# Nanobody variants against an Lrp/AsnC family regulator

The target is an Lrp/AsnC family transcriptional regulator from Burkholderiaceae.

Target sequence: MQASQTQIDAFNSLSTKEISDTQKRIVETFGGDLRLTFTREEIAARVSLKVATVCGRVNELVKAGVLAGRGDTKRPGHRNKEQLIGLPVEVAA

Starting nanobody, numbered sequentially along the chain: QVQLVESGGGLVQAGGSLRLSCAASGFTFDILVMAWYRQAPGKEREWVAAIYPSNDETKYADSVKGRFTISRDNAKNTVYLQMNSLKPEDTAVYYCYVLSRRQYWGQGTQVTVSA

All structures and binding effects here are computed predictions, not measurements.

## Ala50 to Val, Tyr52 to Leu, Tyr97 to Ser

These mutations probably impair binding severely, and no reliable complex emerges. In the starting binder, CDR2 residues Ala50 and Tyr52 lie against target Gly31, and Tyr52 also hydrogen-bonds to the target's Glu28 backbone. Tyr97 in CDR3 covers target Gly32. Glycines allow close approach, so reshaping their partners may spoil the fit.

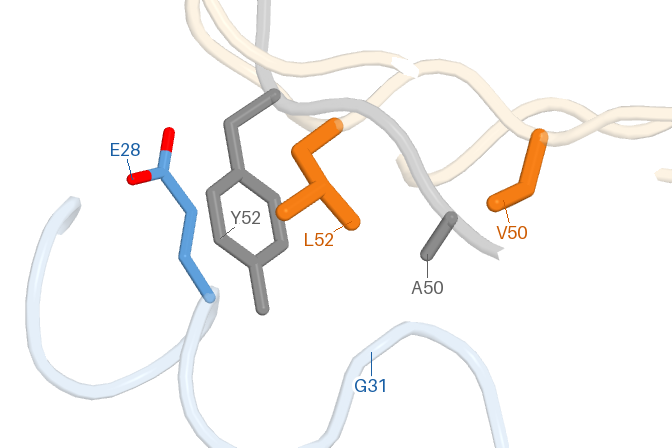
Tyr52 to Leu and Ala50 to Val near target Glu28 and Gly31, with old side chains gray, new ones orange and target residues blue. Dashes in these pictures mark polar contacts in a single prediction; only those that persist from model to model count as bonds in the text.

## Asp30 to Tyr, Ala50 to Val, Arg102 to Gln

Predicted binding after these mutations deteriorates sharply, leaving the pose uncertain. Asp30 in CDR1 only grazes target Glu18 and Lys24, as Arg102 in CDR3 does target Glu90. Valine at 50, shared with the previous variant, may crowd target Gly31, but it is not tested alone.

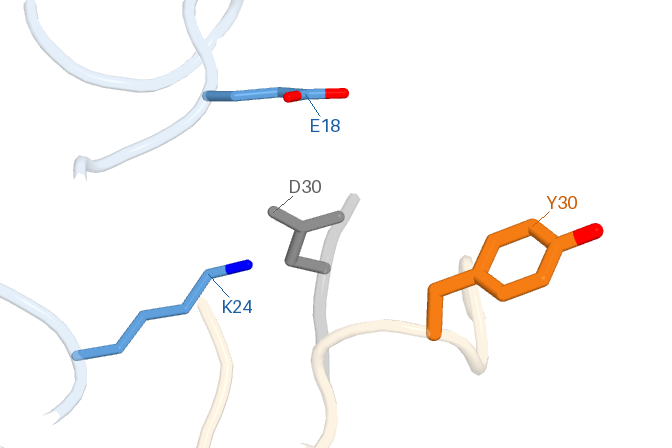
Asp30 to Tyr near target Glu18 and Lys24, overlaid on the earlier pose.

## Phe29 to Glu, Leu32 to Ile, Tyr97 to Pro

Once these mutations are in, affinity is expected to be much lower, with no dependable docking. In CDR1, Phe29 brushes target Leu14, while Leu32 meets the hydrophobic patch of target Ile19 and Val27. Proline at 97 removes the ring over target Gly32 and may distort the binder's backbone.

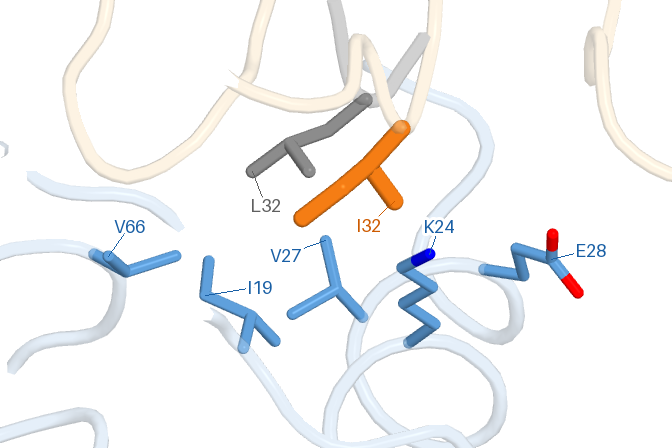
Leu32 to Ile among target Ile19, Lys24, Val27, Glu28 and Val66.

## Leu32 to Ile

This mutation alone probably impairs binding severely, and the binder cannot be placed with confidence. Isoleucine is as hydrophobic as leucine but branches next to the backbone, which may hinder its reach to target Ile19 and Val27 or disturb CDR1. It could account for the previous result by itself.

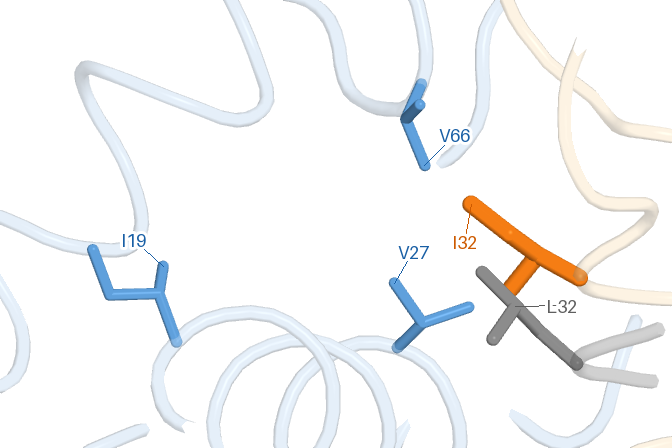
Leu32 to Ile beside target Ile19, Val27 and Val66.

## Leu32 to Tyr, Tyr52 to Ile, Lys59 to Arg

Modelled binding improves after these mutations, and the variant becomes the current lead. The pose shifts. Tyr32 has no consistent target contact, and Ile52 rests on target Glu28 without tyrosine's hydrogen bond or its contact with target Gly31. Arg59 in CDR2 bonds to the backbone of target Thr29 as well as Glu28, which suits a guanidinium group with several donors.

Elsewhere, the binder's Val33 settles against target Glu28 and Gly31, and its Tyr37 against target Leu34. Binder Glu57 no longer sits close to the like charge of target Glu28. The gain cannot be assigned to one mutation.

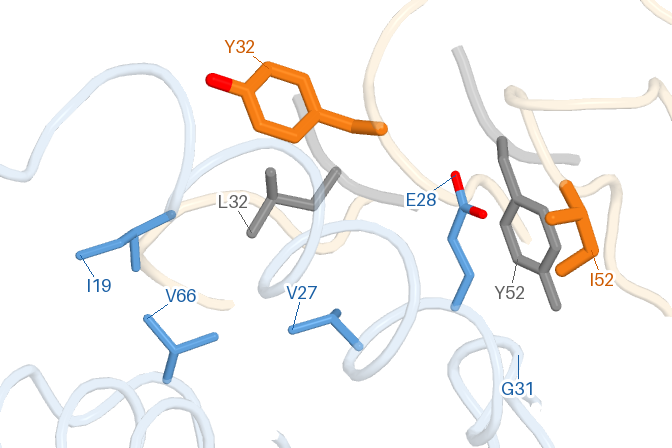
Leu32 to Tyr and Tyr52 to Ile with target Ile19, Val27, Glu28, Gly31 and Val66.

## Ile31 to Leu, Ala50 to Ile, Ser54 to Gly

With these mutations in the sequence, predicted affinity is far lower and the complex is unresolved. In the lead, Ile31 and Ala50 only skim target Lys24 and Gly31, respectively. Ser54 in CDR2 hydrogen-bonds to target Glu28 through backbone and side chain. Losing that hydroxyl, or adding bulk at 50, could be responsible.

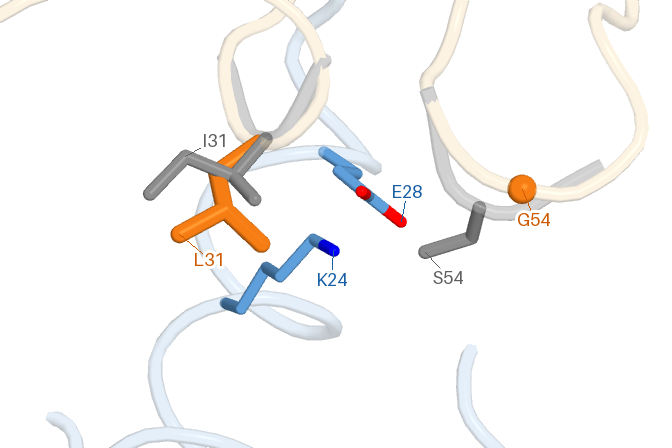
Ile31 to Leu and Ser54 to Gly near target Lys24 and Glu28, overlaid on the earlier pose.

## Ser54 to Tyr

This mutation probably weakens binding greatly, leaving no trustworthy pose. Tyrosine keeps a hydroxyl but carries it at the end of a rigid ring, plausibly too far out to replace serine's bond to target Glu28.

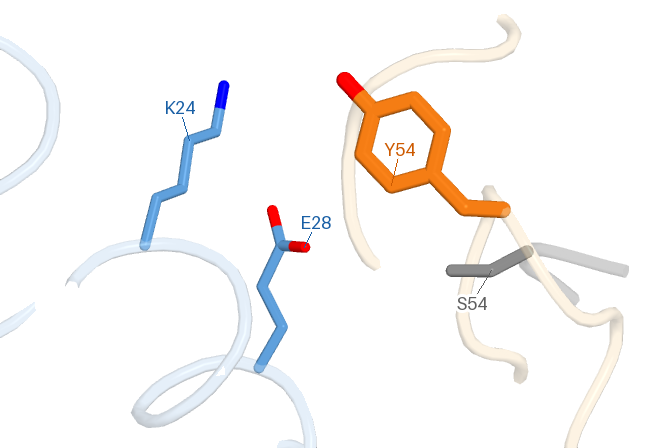
Ser54 to Tyr beside target Lys24 and Glu28.

## Val33 to Pro, Ser54 to Thr, Arg101 to Asp

Computed binding after these mutations deteriorates markedly, and the binder's placement is unclear. Proline may reshape CDR1 where Val33 meets target Glu28 and Gly31, and threonine adds a branch beside the bond to target Glu28. Arg101 in CDR3, whose charge is reversed, has only glancing contact with target Gly65 and Val66.

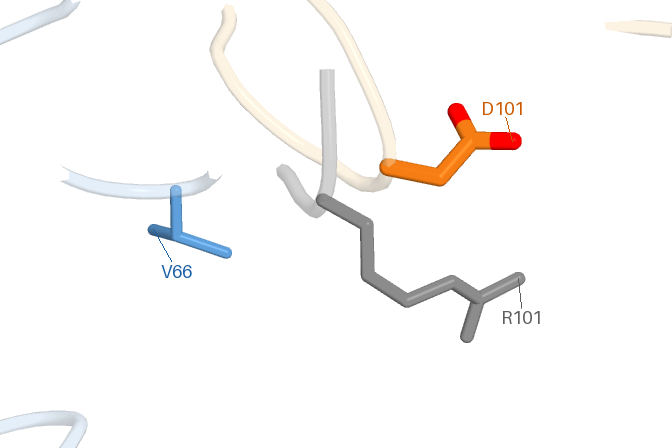
Arg101 to Asp near target Val66, overlaid on the earlier pose.

## Val33 to Trp, Ser54 to His, Gln103 to Phe

Once these mutations are present, affinity is predicted to be much lower, without a credible complex. Rings replace two small side chains facing target Glu28, possibly overfilling the space. In CDR3, Gln103 hydrogen-bonds to the backbone of target Pro88, which a phenylalanine side chain cannot do.

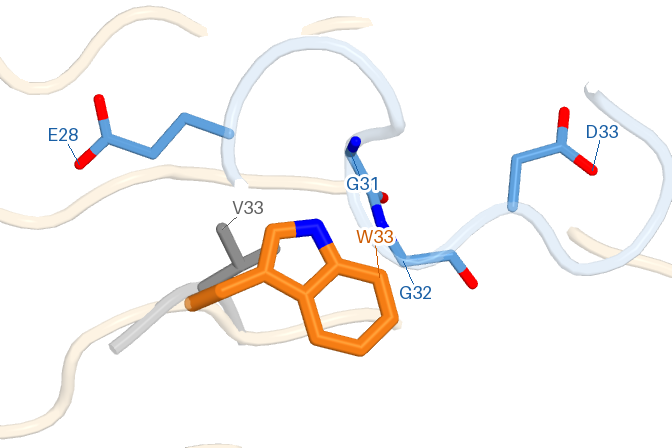
Val33 to Trp near target Glu28, Gly31, Gly32 and Asp33, overlaid on the earlier pose.

## Arg59 to Pro, Leu99 to Val, Ser100 to Lys

This combination probably impairs binding heavily, and no firm pose is found. Proline cannot supply Arg59's bonds to the target's Glu28 and Thr29 backbone. In CDR3, valine shortens the side chain that reaches target Val27 and Leu87, and lysine puts a charge where Ser100 brushes hydrophobic target Val66.

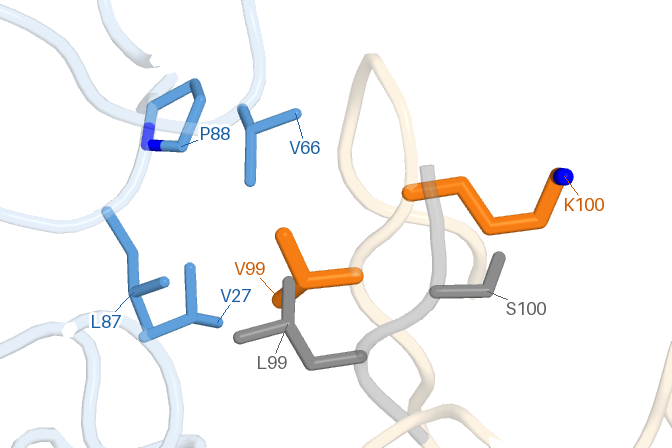
Leu99 to Val and Ser100 to Lys with target Val27, Val66, Leu87 and Pro88.

## Val33 to Ser, Arg59 to Tyr, Gln103 to Phe

Predicted binding after these changes deteriorates steeply, and the docking is unreliable. Serine offers less nonpolar surface to target Glu28 and Gly31. The new rings replace side chains that bond to the target backbone at Glu28, Thr29 and Pro88. Any of these losses may matter.

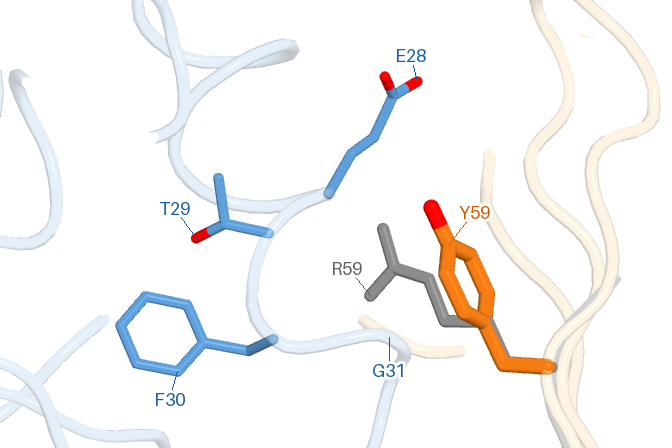
Arg59 to Tyr near target Glu28, Thr29, Phe30 and Gly31, overlaid on the earlier pose.

## Ala50 to Thr

Once threonine is at 50, predicted affinity is higher, and this variant becomes the current lead. Alanine hardly reaches target Gly31, whereas threonine sits against it and hydrogen-bonds to its backbone. Valine is similar in size, so the hydroxyl may be what makes the added bulk acceptable.

The gain comes despite losses: binder Trp47 gives up its bond to target Gly31, and binder Val33 and Pro53 leave target Glu28. Binder Asp30 also nears the like charge of target Glu18.

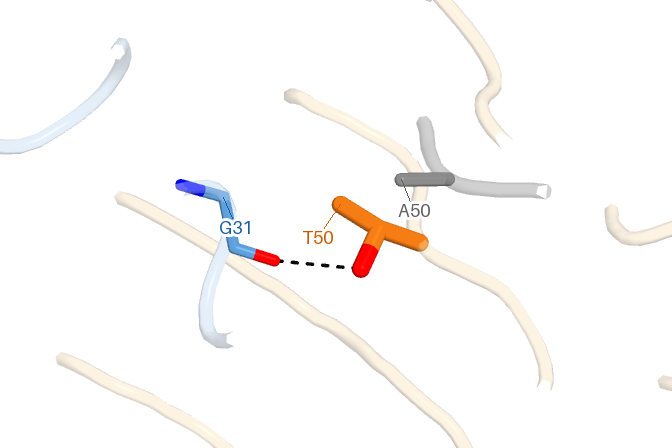
Ala50 to Thr beside target Gly31.

## Tyr32 to Phe, Tyr97 to Gln, Leu99 to Pro

These mutations probably cause a large loss of binding, with no well-defined complex. In the current lead, Tyr32 lies against target Ile19 and Lys24, and phenylalanine keeps its ring. The CDR3 changes are more drastic, removing the ring over target Gly32 and the leucine against target Val27 and Leu87, though their effects are not separated.

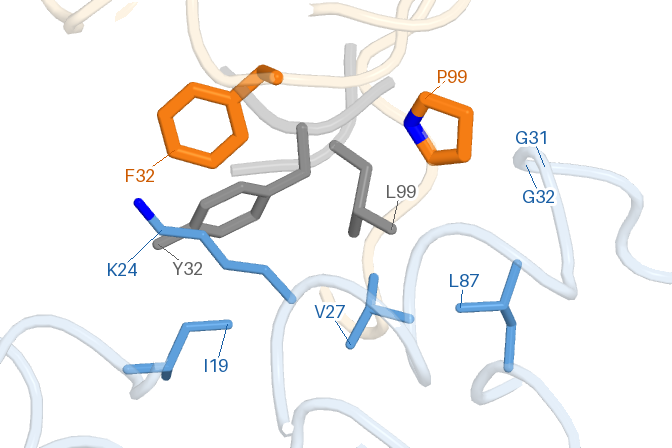
Tyr32 to Phe and Leu99 to Pro near target Ile19, Lys24, Val27, Gly31, Gly32 and Leu87, overlaid on the earlier pose.

## Tyr32 to Ser, Thr50 to Ser, Arg59 to Lys

Modelled binding deteriorates after these mutations. Ser32 loses target Ile19 and Lys24 and only grazes target Val27 and Glu28. Ser50 keeps the bond to target Gly31 but not the packing, and Lys59 bonds to the target backbone at Thr29 but no longer at Glu28. Each smaller side chain gives up something, so the losses may add together.

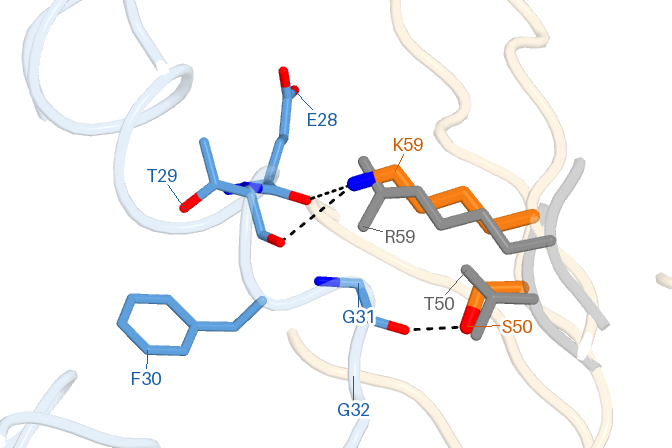
Arg59 to Lys and Thr50 to Ser with target Glu28, Thr29, Phe30, Gly31 and Gly32.

## Phe29 to Ser, Thr50 to Ala, Asn55 to Ser

With these mutations in place, affinity is expected to be higher, and the variant becomes the current lead. Phe29 rests on target Thr16 and Lys17, while Ser29 only skims target Thr16 and Glu18. Ala50 loses the bond to target Gly31, but binder Trp47 regains its own, and binder Asp30 now packs against target Lys24. Neither residue at 55 in CDR2 contacts the target consistently. The mutated positions lose contact overall, so their contacts do not explain the gain.

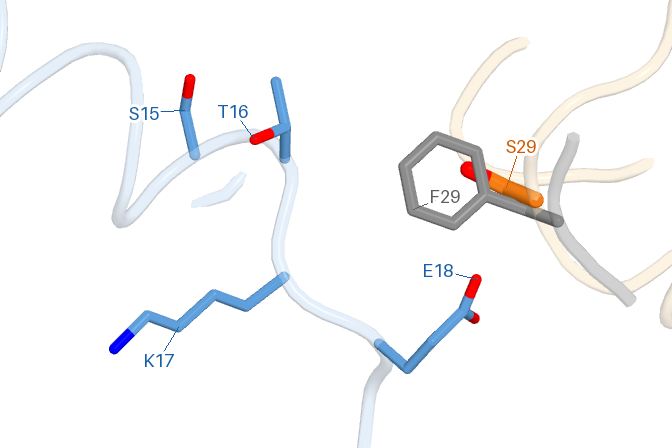
Phe29 to Ser beside target Ser15, Thr16, Lys17 and Glu18.

## Tyr32 to His, Ser54 to Arg, Arg59 to Lys

These mutations probably make little difference to binding, and the lead is kept. His32 covers target Ile19, Lys24 and Val27 as Tyr32 does, and Lys59 retains the bonds to the target's Glu28 and Thr29 backbone. Arg54 lies along target Lys24 and replaces serine's hydrogen bond to target Glu28 with a salt bridge. A large residue can therefore fit at 54, perhaps because this one is flexible and positively charged.

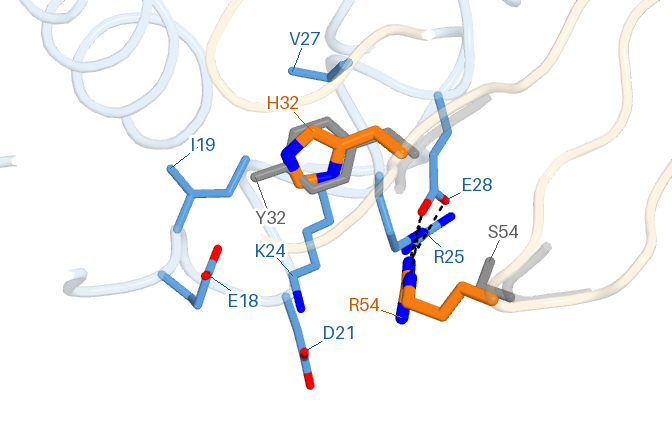
Tyr32 to His and Ser54 to Arg with target Glu18, Ile19, Asp21, Lys24, Arg25, Val27 and Glu28.

## Ser29 to Phe, Tyr32 to Leu, Arg59 to Lys

Predicted binding remains comparable after these reversions, and the lead stands. Phe29 gains packing against target Lys17 and Glu18, while Leu32 holds target Lys24 and Val27 but loses Ile19. Lys59 keeps only its bond to target Thr29 and approaches the like charge of target Arg46. Binder Arg101 leaves target Thr16. These gains and losses may offset one another.

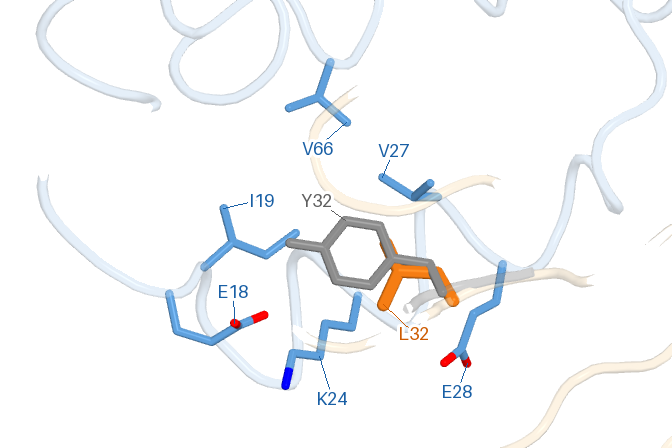
Tyr32 to Leu among target Glu18, Ile19, Lys24, Val27, Glu28 and Val66.

## Asp30 to Leu, Tyr32 to Phe, Tyr97 to Trp

Once these mutations are in the sequence, computed affinity is lower. Leu30 still touches target Lys24 and removes the like-charge pairing with target Glu18, but forfeits aspartate's salt bridge to Lys24. Phe32 loses target Ile19. Trp97 reaches target Leu87 as well as Gly32, and binder Arg59 gains contact with target Gly31, but binder Leu99 and Arg101 leave target Val27 and Thr16, respectively. The larger ring may be displacing CDR3.

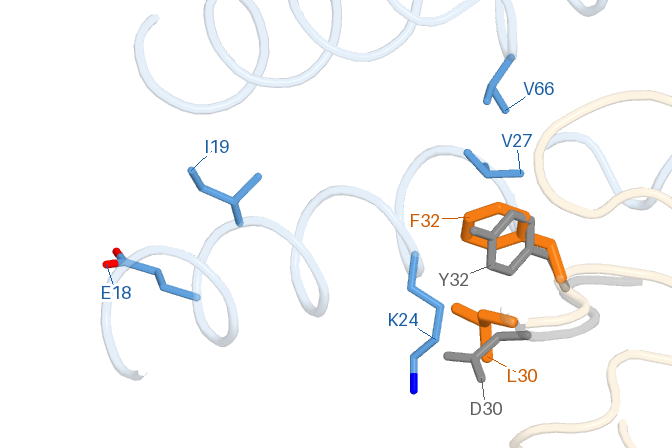
Tyr32 to Phe and Asp30 to Leu with target Glu18, Ile19, Lys24, Val27 and Val66.

## Ser29 to Thr, Ala50 to Phe, Arg101 to Tyr

This set probably impairs binding severely, and no convincing pose remains. Threonine is a small change at the lightly engaged position 29, and tyrosine replaces the arginine resting on target Thr16. Phenylalanine at 50 may be too large to fit beside target Gly31, although it is not isolated.

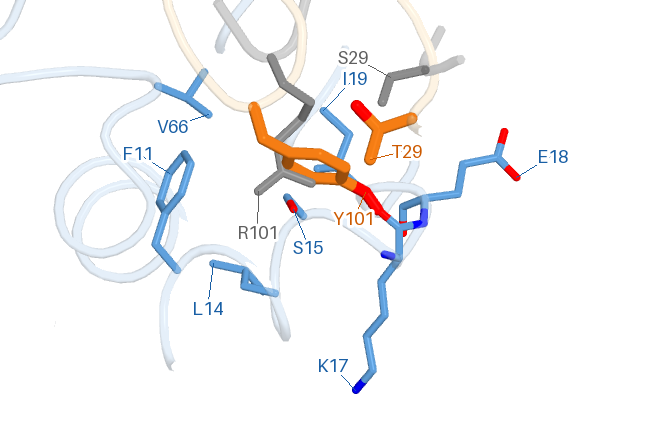
Arg101 to Tyr and Ser29 to Thr with target Phe11, Leu14, Ser15, Lys17, Glu18, Ile19 and Val66.

## The final design

The best design overall carries Phe29 to Ser, Leu32 to Tyr, Tyr52 to Ile, Asn55 to Ser and Lys59 to Arg, with Ala50 restored. It is predicted to bind far better than the start, through a confidently modelled interface.

Final sequence: QVQLVESGGGLVQAGGSLRLSCAASGFTSDIYVMAWYRQAPGKEREWVAAIIPSSDETRYADSVKGRFTISRDNAKNTVYLQMNSLKPEDTAVYYCYVLSRRQYWGQGTQVTVSA

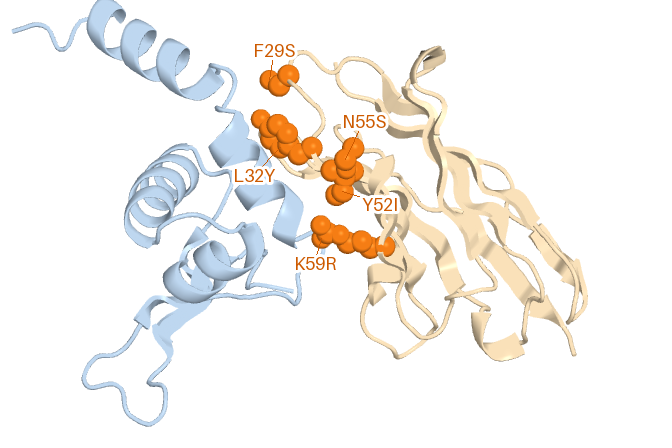
The final complex, with the target pale blue, the binder pale orange and side chains that differ from the start as orange spheres.

## What this target wants from a binder

The predictions favor a close fit around the target's Val27 to Leu34, with hydrogen bonds to its exposed backbone. The binder's framework Tyr37 and Trp47 supply such bonds, as does arginine or lysine at 59, and framework Trp105 covers target Leu34. Val33 and Tyr97 lie over the target's Gly31 and Gly32, with alanine or threonine suited to position 50. In CDR3, Leu99 meets target Val27 and Leu87, and Gln103 bonds to target Pro88.

Target Glu28 is served by Ile52 and by serine, or possibly arginine, at 54. Reverting 29, 32 and 59 together changes little, which suggests that Ile52 and Ser55, alone or jointly, carry much of the predicted gain. Position 32 accepts tyrosine, histidine or leucine against target Lys24 and Val27, and Asp30 provides a salt bridge to target Lys24.

The clearest things to avoid are isoleucine at 32 and tyrosine at 54, each predicted to be very damaging alone. Valine or larger hydrophobic residues at 50, prolines at contact positions and replacements for Val33, Tyr97, Leu99 or Gln103 are also disfavored, though only as parts of combinations.